Side-chain substitutions in an antibody Fv directed at a HigA family antidote

The target was a HigA family addiction module antidote protein from an Omnitrophica bacterium, possibly a single domain of it. Its site centred on a short glycine-tyrosine-isoleucine loop, flanked by helices bearing both charged and hydrophobic side chains. All structures and binding effects described here were computed, and none was measured.

Target sequence: MNEKMHPGELLLEELLERGYIPNDFAEQFGLDPQVVLDLCKKESSIDSDLADKLAASLGTSSALWMNLQKSFDEKRMPGDIGC

Starting Fv: VH: QVQLPESGPRLVKPSETLSLTCSVSGESVDNIRVIWTWIRQHPGKGLEWIGNIFFDVPLGYSPSLKTRLTISIDTSKNQFYLRLNSATAADTAVYYCARQHQIRSESGPATVVIDVWGQGTTVTVSS VL: DIVMTQSPLSLPVTPGEPASISCRSSQSLVNRLGYNRLDWYLQKPGQSPQLLIYLARNRFSGVPDRFSGSGSGTYFTLKISRVEAEDVGVYYCMQNLHLPHTFGQGTKVEIK

Numbering is sequential along each chain. Antibody residues are marked heavy or light, and all others belong to the target. Each variant was built on and compared with the parent sequence, meaning the best design up to that point.

With histidine in place of heavy Val34 (CDR-H1) and glutamate in place of heavy Gln102 (CDR-H3), predicted affinity fell sharply. The valine had grazed Ile21 and the glutamine had rested against Asp24. The variant could not be placed reliably, so repulsion between the new glutamate and Asp24 remained a conjecture.

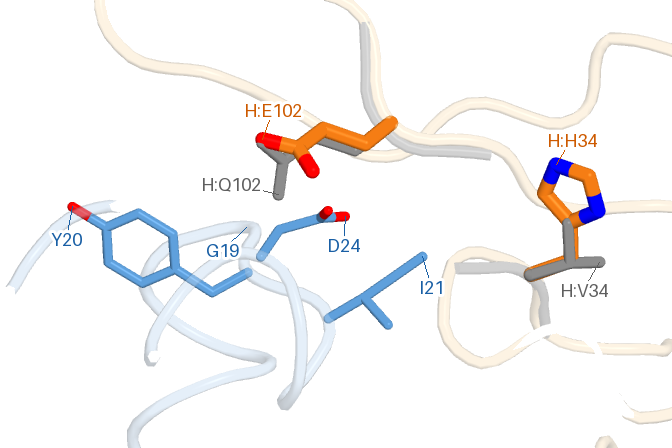
Heavy Val34 to histidine and Gln102 to glutamate, overlaid on the parent pose near Ile21 and Asp24, with old side chains gray, new ones orange and target residues blue. Dashes in these pictures mark polar contacts in a single prediction; some don't hold up in repeat predictions, and the text doesn't count them.

Glutamine in place of heavy Phe54 and alanine in place of heavy Leu59, both in CDR-H2, moved modelled binding far downward. The phenylalanine had covered Ile21, Pro22 and Leu37, and the leucine had met Leu12 and Leu16. No dependable pose emerged, plausibly because a polar and a very short side chain left this hydrophobic surface poorly covered.

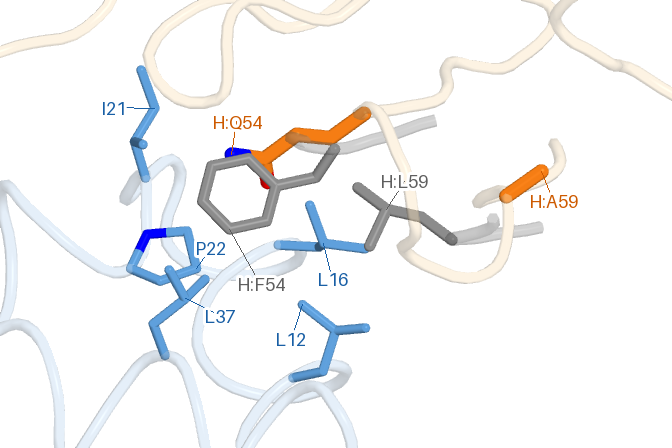
Heavy Phe54 to glutamine and Leu59 to alanine, with Leu12, Leu16, Ile21, Pro22 and Leu37.

The variant with proline in place of heavy Ala110, in CDR-H3, was expected to bind about as avidly as the parent. The alanine had only brushed Arg18 and Gly19, whereas the proline ring lay against Tyr20, as heavy Gln102 now did too. These contacts brought no clear advantage, and the parent was retained.

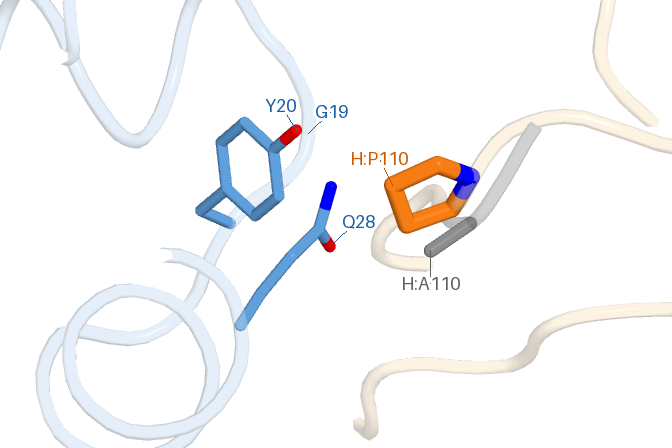
Heavy Ala110 to proline, with Gly19, Tyr20 and Gln28.

Given alanine in place of heavy Ile32, leucine in place of light Arg32 and asparagine in place of light Leu33, the modelled Fv held the target more loosely. The alanine still reached Asn23. In CDR-L1, however, the leucine kept only the arginine's contact with Arg18, losing a salt bridge to Glu14 and a backbone hydrogen bond to Glu17. The asparagine gave up Leu33's packing against Arg18 and Tyr20, so weakening of this loop's hold seemed the likeliest cause.

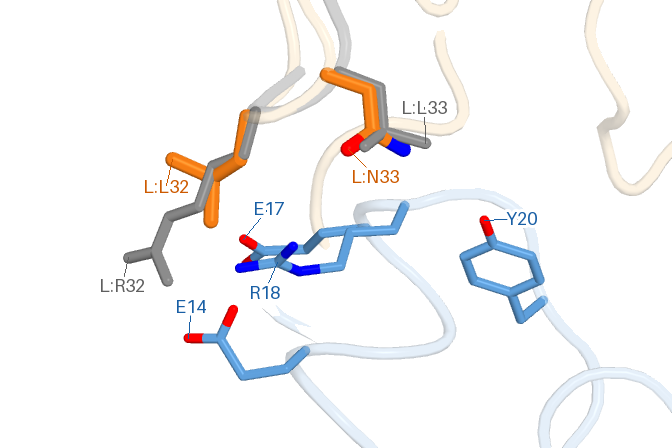
Light Arg32 to leucine and Leu33 to asparagine, with Glu14, Glu17, Arg18 and Tyr20.

For predicted binding, asparagine in place of heavy Ile32, in CDR-H1, was essentially neutral. It preserved the contact with Asn23 and added an amide hydrogen bond, while light Arg32 lost its hold on Glu17. Gain and loss may have cancelled, and the isoleucine stayed.

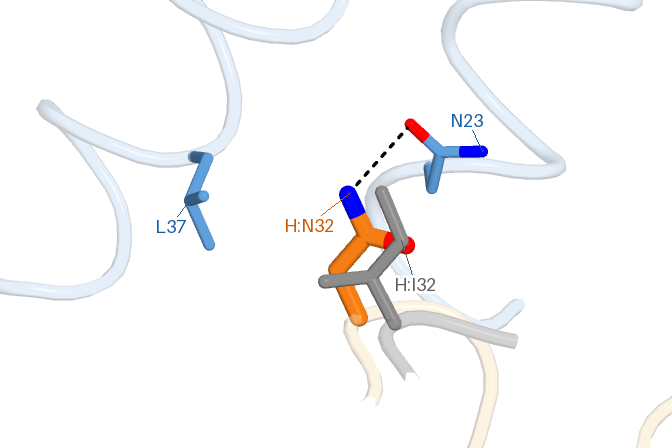
Heavy Ile32 to asparagine, with Asn23 and Leu37.

Where isoleucine stood in place of heavy Val112, in CDR-H3, computed affinity climbed. Both residues lay across Gly19, Tyr20 and Ile21. With the partners unchanged, the extra carbon presumably filled the space against this loop more completely. This variant became the parent sequence.

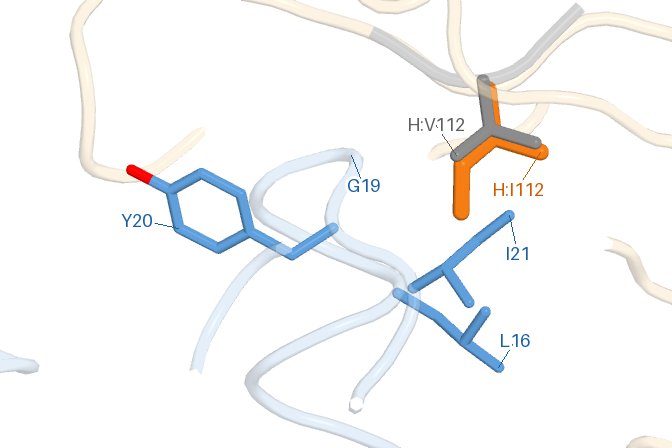
Heavy Val112 to isoleucine, with Leu16, Gly19, Tyr20 and Ile21.

Leucine in place of heavy Phe54, together with serine in place of light Arg32, moved modelled binding upward. The leucine kept hydrophobic contact with Ile21 and Pro22 but not Leu37, and heavy Leu59 left Leu16. The serine surrendered the Glu14 salt bridge, but bonded to Glu17 through both backbone and side chain and removed a positive charge from beside Arg18. Heavy Arg104 also gained a hydrogen bond to Gln28. Relief of repulsion may have helped, although neither substitution was tested alone. Both were carried forward.

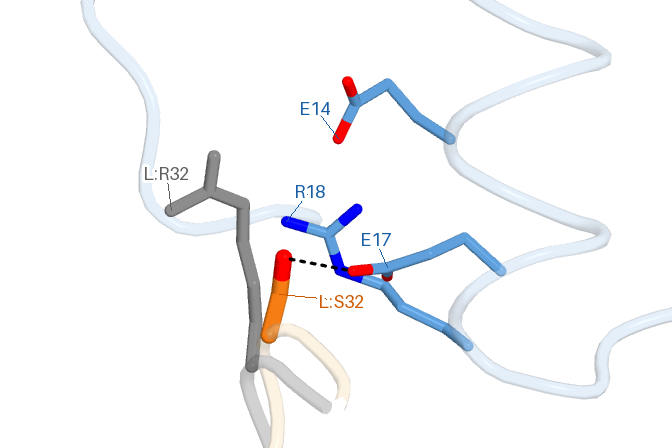
Light Arg32 to serine, with Glu14, Glu17 and Arg18.

An Fv with tyrosine in place of heavy Arg33, phenylalanine in place of light Leu33 and asparagine in place of light Arg37 was predicted to bind much less avidly. The tyrosine, in CDR-H1, touched Asn23, Asp24 and Glu27 and hydrogen-bonded to Glu27, but could not reproduce the salt bridges to both acids. In CDR-L1, the phenylalanine retained Arg18 and Tyr20, whereas the shorter asparagine lost the bond to the Leu16 backbone. Light Asn31 and Ser32 each lost a bond to Glu17. Removing two arginines from this acidic site probably contributed.

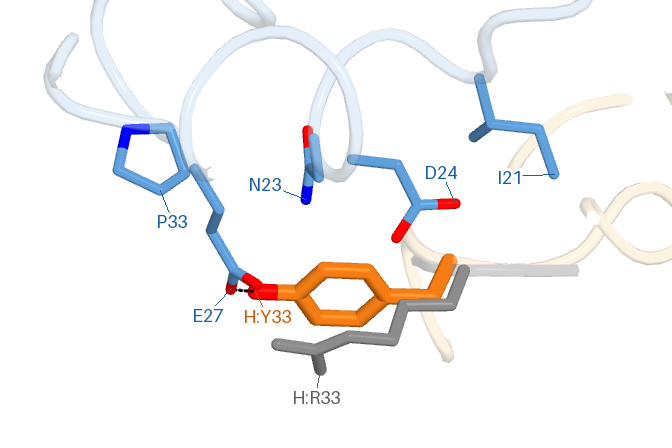
Heavy Arg33 to tyrosine, with Asn23, Asp24 and Glu27.

With valine in place of heavy Ile35 (CDR-H1) and asparagine in place of light Ser32, the computed hold on the target was far looser. The smaller valine still met Ile21, though heavy Gln102 no longer lay against it. The asparagine bonded to Glu14, abandoning the serine's contacts with Glu17 and Arg18. A new bond from light His98 to Glu17 apparently did not compensate.

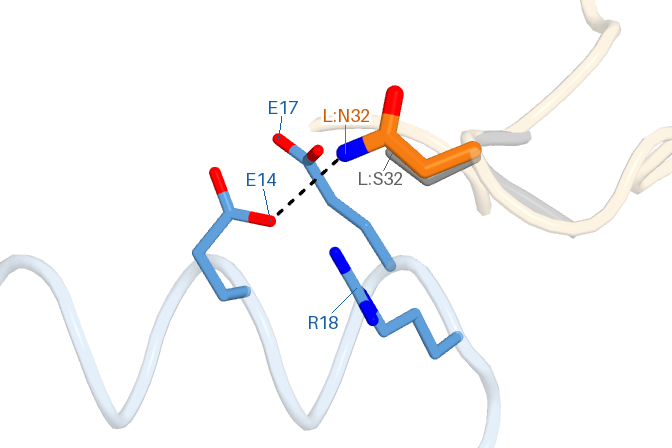
Light Ser32 to asparagine, with Glu14, Glu17 and Arg18.

Isoleucine in place of heavy Arg104, tryptophan in place of heavy Ile112 and glycine in place of light Ser32 were together strongly detrimental to predicted binding. No trustworthy pose was obtained. The tryptophan may have been too bulky for the space beside Gly19, Tyr20 and Ile21, but the side chains that had bonded to Gln28 and Glu17 were also gone.

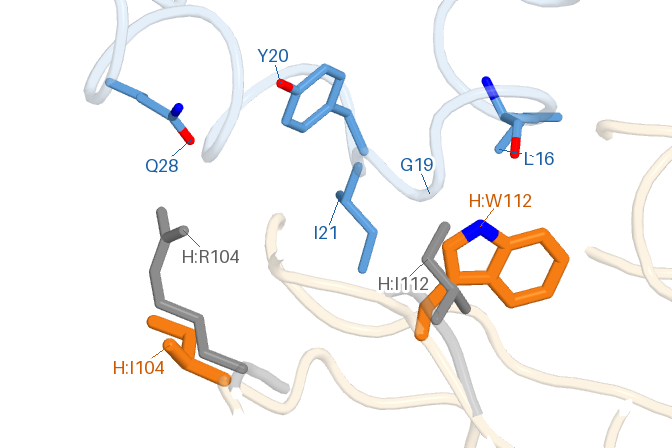
Heavy Ile112 to tryptophan and Arg104 to isoleucine, overlaid on the parent pose with Gly19, Tyr20, Ile21 and Gln28.

With aspartate in place of light Asn31, in CDR-L1, predicted affinity dropped. The asparagine had lain against Glu17 and hydrogen-bonded to its backbone, whereas the aspartate scarcely reached it. Light Ser32 also lost Glu17 and Arg18, and gains elsewhere did not offset this. A carboxylate lacks the amide's donor and would be repelled by glutamate, which probably explained the retreat.

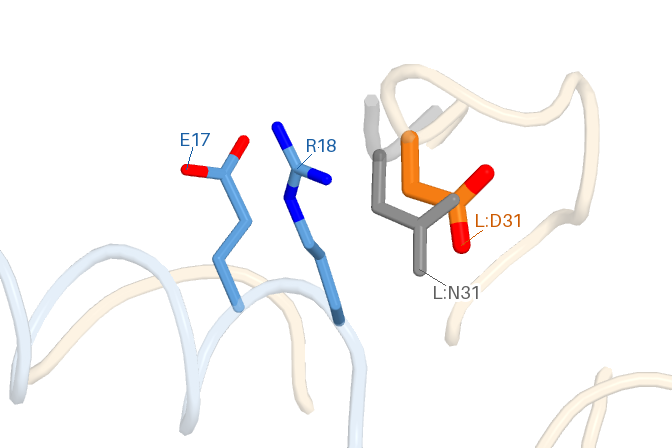
Light Asn31 to aspartate, with Glu17 and Arg18.

Modelled binding moved steeply downward with valine in place of heavy Ile35 and leucine in place of heavy Gln102. The valine again met Ile21. The leucine remained against Asp24 but could not form the glutamine's hydrogen bond to the Ile21 backbone, and heavy Ala110 and Ile112 both left Tyr20. Both variants containing this valine had fared badly, which cast suspicion on it without isolating its effect.

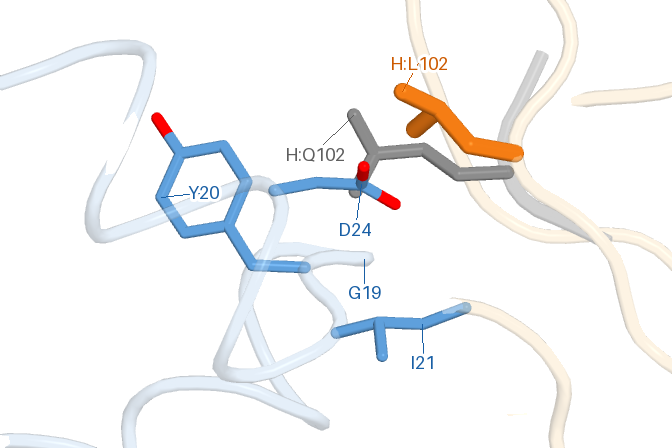
Heavy Gln102 to leucine, with Gly19, Tyr20, Ile21 and Asp24.

The variant with arginine in place of heavy Ile112 and tyrosine in place of light Leu33 was expected to bind far less avidly. Its position on the target was uncertain. Both original aliphatic residues had touched Tyr20, and larger, more polar replacements may have crowded it, with the arginine also bringing charge to a largely nonpolar contact.

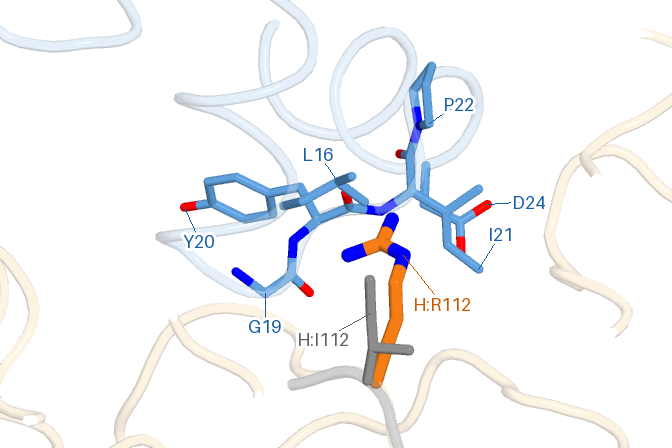
Heavy Ile112 to arginine, overlaid on the parent pose with Gly19, Tyr20 and Ile21.

With valine in place of heavy His101, proline in place of heavy Ala110 and tyrosine in place of light His101, the modelled Fv held the target more tightly. In CDR-H3, the valine only grazed Ile21, as the histidine had. The proline added Gly19 to the alanine's Tyr20 contact, and heavy Gln102 also reached Tyr20. The tyrosine, in CDR-L3, brushed Leu16 where the histidine had made no lasting contact. Proline alone had been neutral in an earlier parent, so these small changes did not reveal the source of the gain. All three were carried forward.

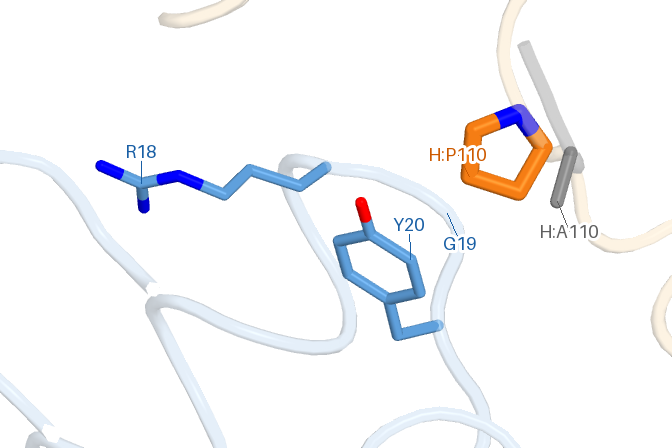
Heavy Ala110 to proline, with Arg18, Gly19 and Tyr20.

Leucine in place of heavy Ser28 (CDR-H1) and proline in place of heavy Glu106 (CDR-H3) were about neutral for computed binding. Neither position engaged the target steadily before or after, which presumably explained the tolerance. The parent was kept.

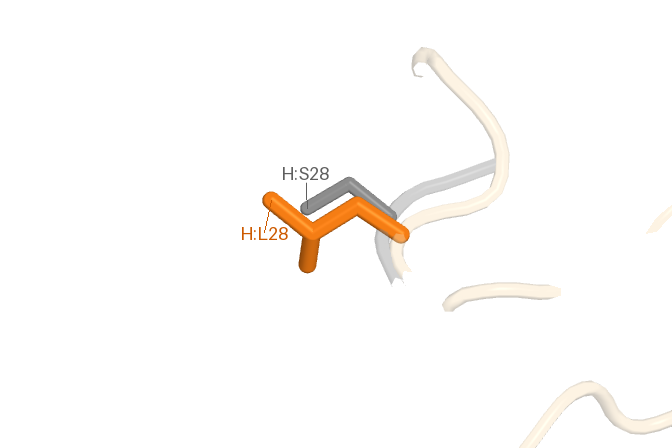
Heavy Ser28 to leucine, with no target residue near enough to be drawn.

The best design overall thus carried heavy Leu54, Val101, Pro110 and Ile112 with light Ser32 and Tyr101. It was predicted to bind far better than the starting Fv, with a confidently modelled interface.

Final Fv: VH: QVQLPESGPRLVKPSETLSLTCSVSGESVDNIRVIWTWIRQHPGKGLEWIGNILFDVPLGYSPSLKTRLTISIDTSKNQFYLRLNSATAADTAVYYCARQVQIRSESGPPTIVIDVWGQGTTVTVSS VL: DIVMTQSPLSLPVTPGEPASISCRSSQSLVNSLGYNRLDWYLQKPGQSPQLLIYLARNRFSGVPDRFSGSGSGTYFTLKISRVEAEDVGVYYCMQNLHLPYTFGQGTKVEIK

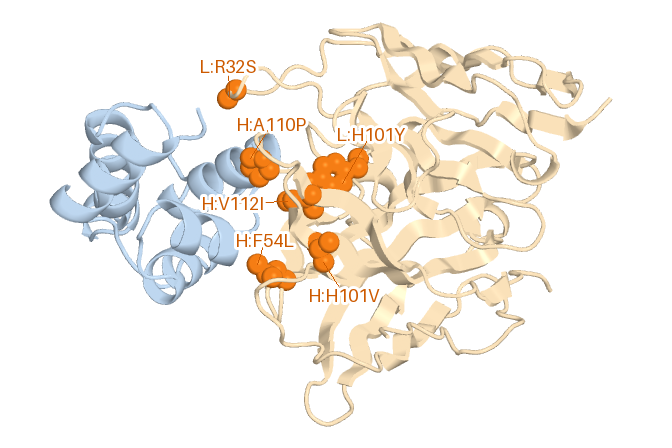
The final complex, with the target pale blue, the Fv pale orange and side chains differing from the start as orange spheres.

The predictions favored close, medium-sized hydrophobic cover of the loop from Gly19 to Ile21, supplied by heavy Ile112, Ile35 and Pro110, with heavy Gln102 bonding to the Ile21 backbone. Heavy Leu54 and Leu59 and light Leu33 extended that cover to Pro22, Leu12 and Arg18. Around Glu17, the favored residues were uncharged hydrogen-bond donors, light Asn31 and Ser32, supported by light Arg37. Complementary charges framed the interface, heavy Arg33 facing Asp24 and Glu27 and heavy Asp56 facing Lys41, while heavy Arg104 bonded to Gln28. The clearest feature to avoid was an acid at light 31. On the weaker evidence of combined substitutions, the predictions also disfavored very large side chains at heavy 112, shortening heavy Ile35, replacing heavy Gln102, removing the interface arginines at heavy 33 and light 37, and stripping hydrophobic side chains from CDR-H2.